Q: The target is a translation elongation factor EFTu-like domain-containing protein: MEEEIGVVMHYFTKIGVAVVKIERGSLKVGDKIHIRGHTTDFTQLVESMQVEHEPIQEATPGQSIGLKVVERVREGDKVYKIIE

The starting nanobody is: EVQLQASGGGLVQAGGSLRLSCAASGRTSSIEEMAWFRQAPGKEREFVTAIYWKVDIASYTDSVKGRFTISRDNAKNTVYLEMNSLKPEDTAVYYCATQNEVEFFGRFKPENADYWGQGTQVTVSS

Computed backbone of the complex, before any changes:
């Protein structure tokens, strides 16, 4: 079961970080996510998130966060929280 | 090969407003983040605010939150700083800077800047 929680706004290629706007639900360190788009389809655990360059443990709607990602993502890719 | 032109400084009374501009030219596609720093006499240059070049997300030092707003005009390659409710302690030379690479943790640091603009003086009288 997957819940769409946000969208990729930008990708910093040198550090492997997606900027993700959280639109609904919540996202926590330790959650499993699925990132999907036209050229993107992979899953990962959430290991590290930040807001204003400071670590956070939970992201909520309205926040735009930096999220370490294991593969390249593109603007417009959707982020899903995997819920068992 | 990025040039930055800061402008908009001036003298203003406490409680007043100013708008600073930082126009970028040259290889602006390499820019990832633009920031404003300020330096008061006898003090080190300090971070004020930053905005990502390619996505509209900003950060602010605590002392300016709610009073200053950074924004970007994509068509003009220009970043603005709207300064409201100005206080005498806001008096400083304001510098814009860019970096081509961002850090995951830690704000934009002066030593990591790739390019600096010339300063523009802001003076807030009581």
């Amino acid at each position: 079961m997957e819940e769409e929680i946000g969208v990729v706004m930008h990708y910093f290629t040198k550090i492997g970080v997606a900027v993700v706007k959280i639109e609904r639900g919540s996202l926590k360190v330790g959650d499993k996510i699925h990132i999907r788009g036209h050229t993107t389809d992979f899953t990962q655990l959430v290991e590290s998130m930040q807001v204003e360059h400071e670590p956070i443990q939970e992201a909520t709607p309205g926040q735009s966060i930096g999220l370490k990602v294991v593969e390249r993502v593109r603007e417009g890719d959707k982020v899903y929280k995997i819920i068992e | 090969e990025v040039q930055l032109q800061a402008s908009g400084g001036g003298l203003v009374q406490a409680g007043g407003s100013l708008r600073l501009s930082c126009a970028a030219s040259g290889r602006t596609s390499s820019i990832e983040e633009m920031a404003w720093f300020r330096q008061a006499p006898g003090k080190e240059r300090e971070f004020v605010t930053a905005i990502y070049w390619k996505v509209d997300i900003a950060s602010y030092t605590d002392s300016v939150k709610g009073r200053f707003t950074i924004s970007r005009d994509n068509a003009k390659n220009t970043v603005y700083l709207e300064m409201n409710s100005l206080k005498p302690e806001d008096t400083a030379v304001y510098y814009c800077a860019t970096q081509n690479e961002v850090e995951f943790f830690g704000r934009f640091k002066p030593e990591n800047a790739d390019y600096w603009g010339q300063g523009t003086q802001v003076t807030v009288s009581s």

A: Every structure and outcome here reflects how a computational model sees the interface, and none is a laboratory measurement.

Q: Numbering each chain sequentially, what do the binder mutations E32F, S59H and F104Q do?

A: E32 in CDR1 hydrogen-bonds to target H10 and touches F12, while S59 in CDR2 meets target E52. F104 in CDR3 lies across the target's strands at V17, S48, M49, Q50, G66 and K68. The mutant is strongly disfavored by the calculation and has no reliable placement. Losing the ring's broad contact may matter, but the three effects cannot be separated.

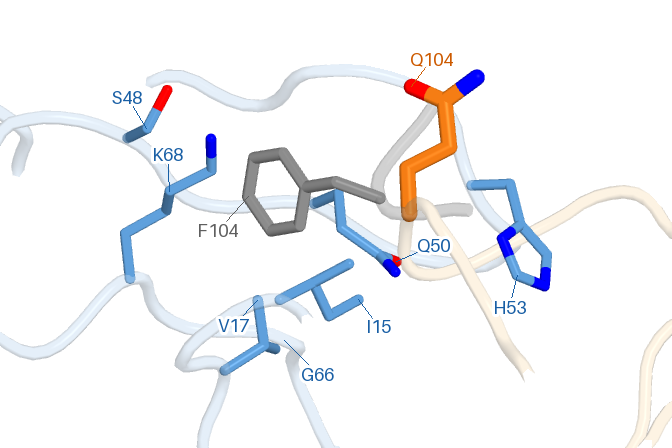
F104Q is overlaid on the earlier pose near target V17, Q50 and K68, with the old side chain gray, the new one orange and target residues blue. Each close-up shows one of several predicted models, with close polar atoms joined by dashes; the text goes by what most predictions agree on, which may be fewer bonds.

Q: What about Y52M, replacing a CDR2 tyrosine that rests against target F12 and H53?

A: Computed binding goes down, and the binder's position becomes uncertain. Flexible methionine probably fits against those two rings less well than a flat aromatic side chain.

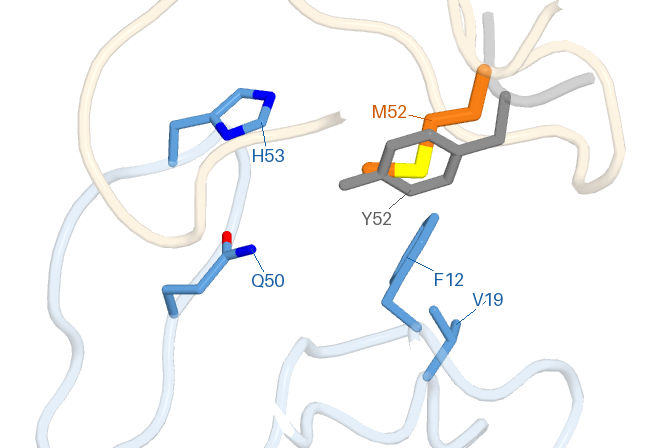
Y52M is shown with target F12, V19, Q50 and H53.

Q: And A58M with F104M? A58 in CDR2 grazes target E52, and F104 covers the strand patch.

A: Computed binding is about level, so the starting design stays. M58 still only grazes, while M104 keeps most of the patch, losing target G66 and adding a backbone hydrogen bond to H53. A sizable nonpolar side chain seems able to stand in for the ring.

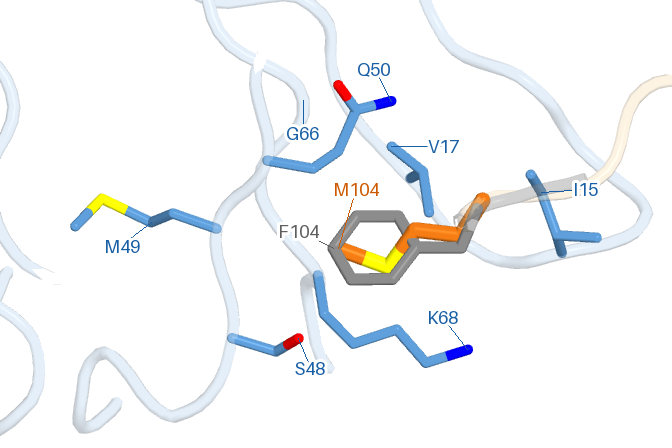
F104M is shown among target V17, M49, Q50 and K68.

Q: What if F104Q comes with G106Y and R107L, all in CDR3? Beyond F104's patch, G106 makes backbone hydrogen bonds with target H53, which R107 brushes.

A: This is expected to hurt. The binder shifts: Q104 leaves the patch and only skims target I15, while Y106 lies against target V51, E52 and H53. Binder E103 gains a salt bridge to target K14, but Y52 and E103 lose contacts with target H53. The new contacts apparently do not repay the losses.

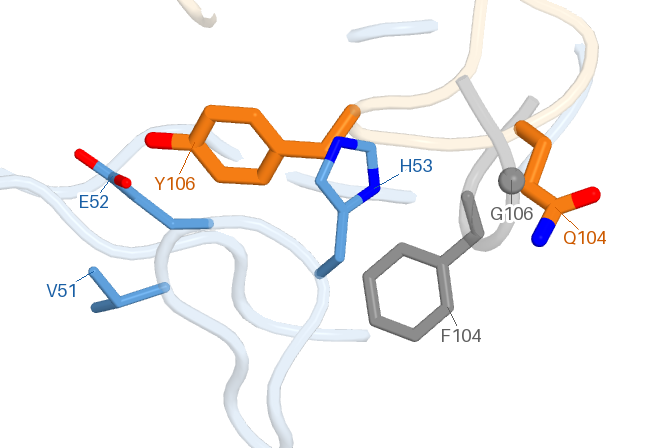
F104Q and G106Y are shown with target V51, E52 and H53, the old binder overlaid on the new pose.

Q: F105 in CDR3 touches target Q50, E54 and P55. How does F105Y fare?

A: It is favored by the calculation and becomes the best design so far. Tyrosine touches the same residues, so the contacts do not explain the gain, though its hydroxyl may suit these polar surroundings.

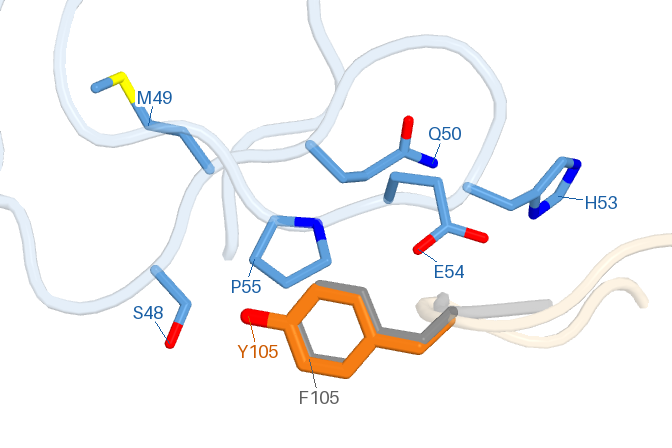
F105Y is shown beside target Q50, E54 and P55.

Q: In CDR2, K54 touches target H10 and I57 touches target S64. What comes of K54H with I57V?

A: Computed binding goes up sharply, and both are carried forward. Each keeps its partner. Elsewhere, binder Y52 reaches target V19, and the framework engages target E52 through a Y60 backbone hydrogen bond and a K65 salt bridge. The binder may settle closer, though this mutant cannot show which mutation is responsible.

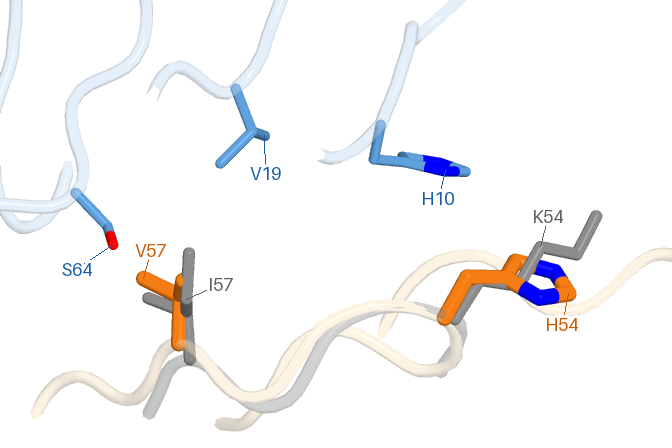
I57V and K54H are shown with target H10, V19 and S64.

Q: How about E33N, V102F and F104W? E33 in CDR1 brushes target H53, V102 in CDR3 touches target F12, and F104 occupies its patch.

A: The calculation strongly disfavors them, leaving no dependable pose. The larger rings may crowd the interface, although E33N could also contribute.

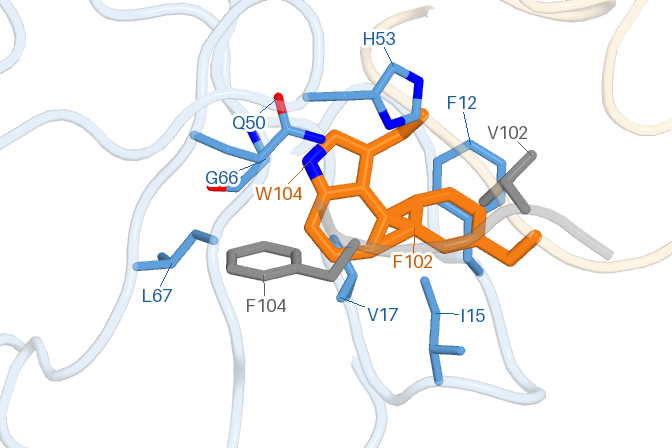
F104W and V102F are overlaid on the earlier pose near target F12, V17 and Q50.

Q: Y52 now touches target F12, V19 and H53 and hydrogen-bonds to Q50 and H53. What does Y52Q do?

A: Computed binding goes down steeply. Glutamine retains only target F12, and binder K65 loses its salt bridge. A polar group without the ring appears insufficient here.

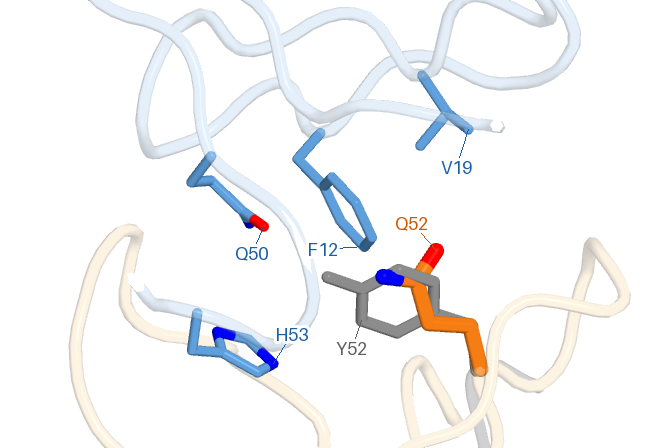
Y52Q is shown with target F12, V19, Q50 and H53.

Q: And N112R, at a CDR3 position with no lasting target contact?

A: The prediction hardly moves, and the mutation is not kept. Arginine finds no steady partner either, probably because it sits too far away.

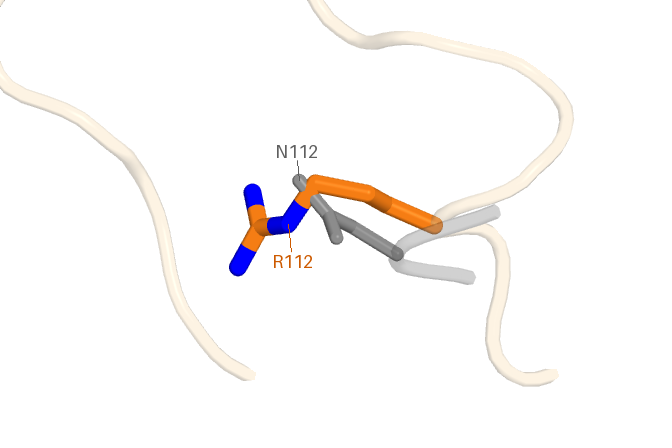
N112R is shown with no target residue near enough to draw.

Q: What about E32D, shortening the side chain that meets target H10 and F12?

A: It is expected to make little difference, so E32 stays. Aspartate keeps target F12, but the hydrogen bond to H10 disappears, as does the one from binder Y52 to target H53. Neither seems essential.

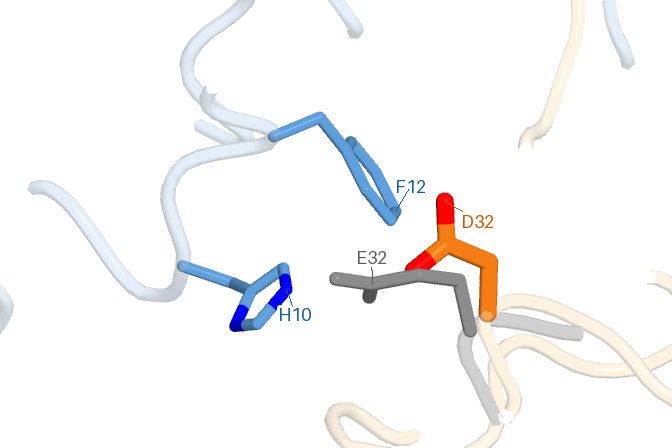
E32D is shown beside target H10 and F12.

Q: Suppose H54K is paired with Y105L? H54 touches target H10, and Y105 touches target Q50, E54 and P55.

A: Computed binding holds roughly steady, and neither is adopted. Both replacements keep those partners, though binder F104 loses target G66. These positions appear fairly tolerant.

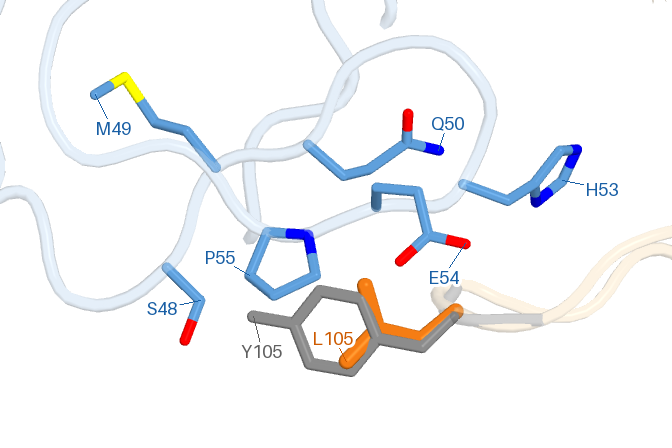
Y105L is shown with target Q50, E54 and P55.

Q: What of E32T, V55S and V102W? E32 meets target H10 and F12, V55 in CDR2 touches target H10 and V19, and V102 touches target F12.

A: They are expected to hurt badly, and no clear binding arrangement emerges. Serine may give up useful nonpolar contact and tryptophan may be too bulky, but no single cause is isolated.

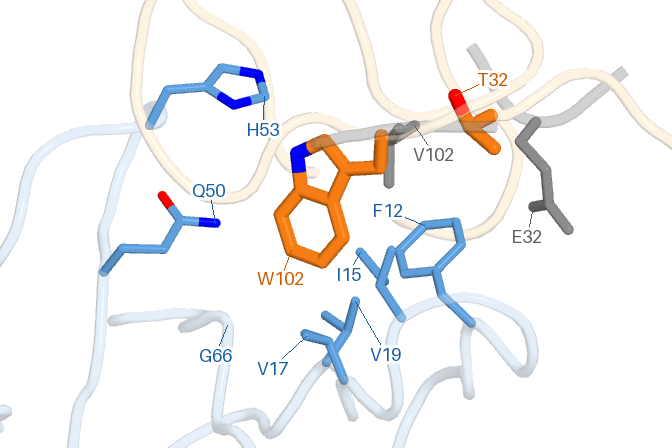
V102W and E32T are shown near target F12, V17 and V19.

Q: And Y105L alone, at the site facing target Q50, E54 and P55?

A: The calculation has no real preference, so tyrosine stays. Leucine keeps those contacts, and binder F104 again loses target G66. Neither a ring nor a hydroxyl seems required, leaving tyrosine's advantage over phenylalanine unexplained.

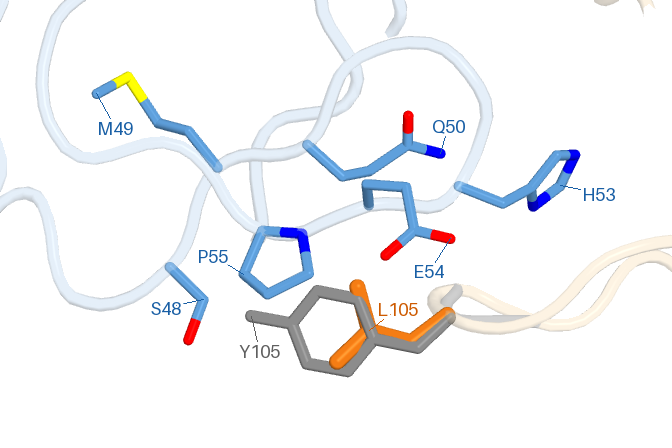
Y105L is shown against target Q50, H53, E54 and P55.

Q: What happens with E33G, Y52K and F104M? E33 skims target H53, Y52 contacts target F12, V19, Q50 and H53, and F104 spans the strands.

A: Computed binding falls a long way, with no trustworthy pose. Since F104M was tolerated earlier and other Y52 replacements were not, lysine is the likeliest cause, though glycine could also loosen CDR1.

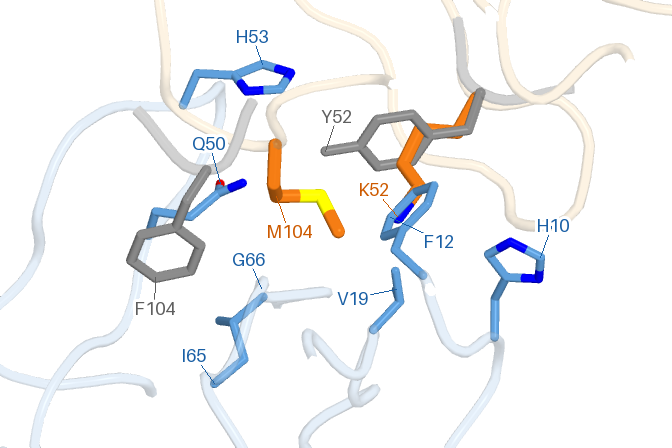
F104M and Y52K are overlaid on the earlier pose near target F12, V19, Q50 and H53.

Q: How do Y52F, V102S and F104L fare? Y52 and V102 share target F12, next to F104's patch.

A: The combination is heavily disfavored, and the binder cannot be placed with confidence. Trimming three neighboring contact residues at once may remove too much of the interface's center.

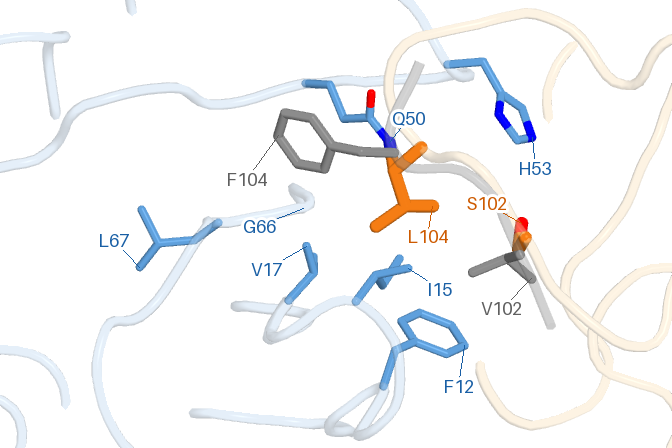
F104L and V102S are shown with target F12, V17, Q50 and G66.

Q: What about E32D with M34V and D56P? E32 meets target H10 and F12, while M34 in CDR1 and D56 in CDR2 have no stable contact.

A: These are expected to help, and all three enter the best design so far. D32 keeps target F12, with the same hydrogen bonds lost as before, and V34 and P56 make no steady contact. E32D alone was neutral, so the other mutations may help by shaping the loops. The contacts themselves offer no explanation.

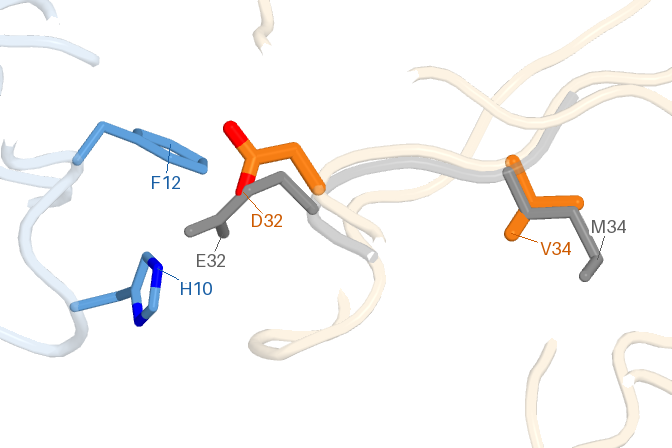
E32D and M34V are shown with target H10 and F12.

Q: And Y52F alone? The tyrosine still touches target F12, V19 and H53 and hydrogen-bonds to Q50.

A: Computed binding goes down. Phenylalanine keeps target F12 and H53 but loses V19 and the bond to Q50, suggesting that the hydroxyl matters alongside the ring.

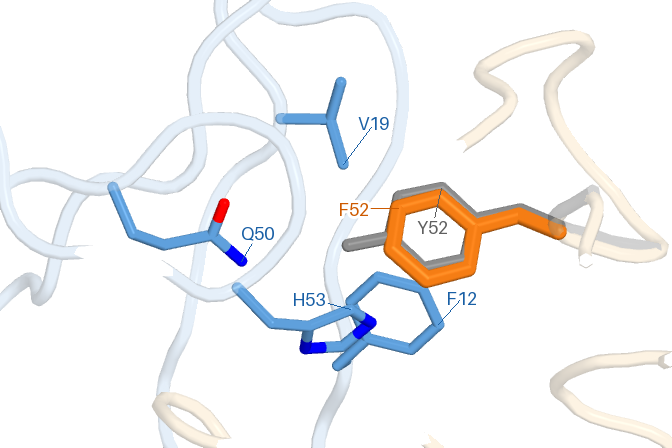
Y52F is shown with target F12, V19, Q50 and H53.

Q: What does F104S do where the ring covers target V17, Q50, K68 and their neighbors?

A: It is strongly disfavored by the calculation, and no settled pose remains. Serine is probably too small and polar to cover this surface.

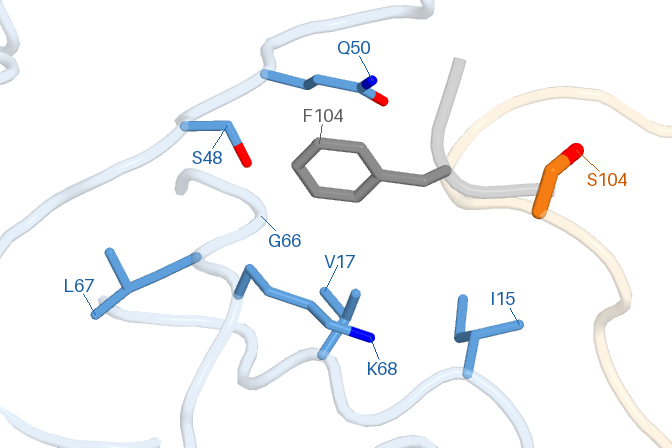
F104S is shown among target V17, Q50, G66 and K68.

Q: And H54K alone, replacing the histidine against target H10?

A: Computed binding is essentially unchanged, so histidine stays. Lysine also touches target H10. This suggests that I57V supplied the earlier paired gain, though it is never tested alone.

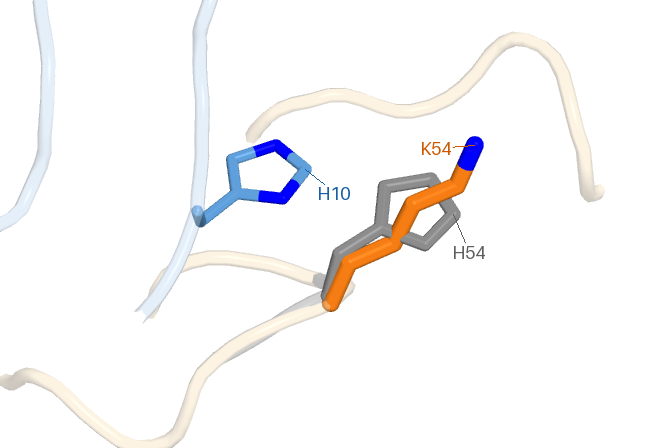
H54K is shown beside target H10.

Q: Which design is best overall?

A: It carries E32D, M34V, K54H, D56P, I57V and F105Y, with a confidently modelled interface and predicted binding far above the start: EVQLQASGGGLVQAGGSLRLSCAASGRTSSIDEVAWFRQAPGKEREFVTAIYWHVPVASYTDSVKGRFTISRDNAKNTVYLEMNSLKPEDTAVYYCATQNEVEFYGRFKPENADYWGQGTQVTVSS

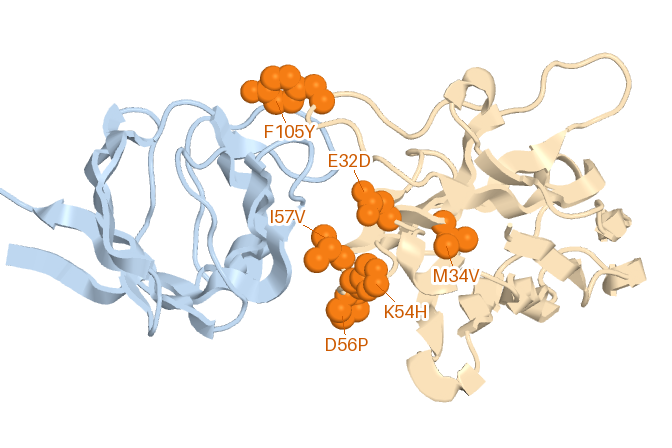
The final complex shows the target in pale blue and the binder in pale orange, with side chains that differ from the start as orange spheres.

Q: What does this target want from a binder?

A: The predictions favor two anchors. Binder position 52 prefers tyrosine, with its ring against target F12 and H53 and a hydrogen bond to Q50. Position 104 prefers phenylalanine, or apparently methionine, on the target's strands around V17, Q50 and K68.

Around them, the favored design has CDR3 backbone hydrogen bonds to target H53, framework contacts with target E52, and valine at binder position 57. Tyrosine or leucine serves at 105, either acidic residue at 32, and histidine or lysine at 54.

The predictions argue against replacing Y52 or putting a small or polar residue at 104. Keeping V55, V102 and G106 and avoiding tryptophan at 104 also look prudent, although that evidence comes only from combined mutations.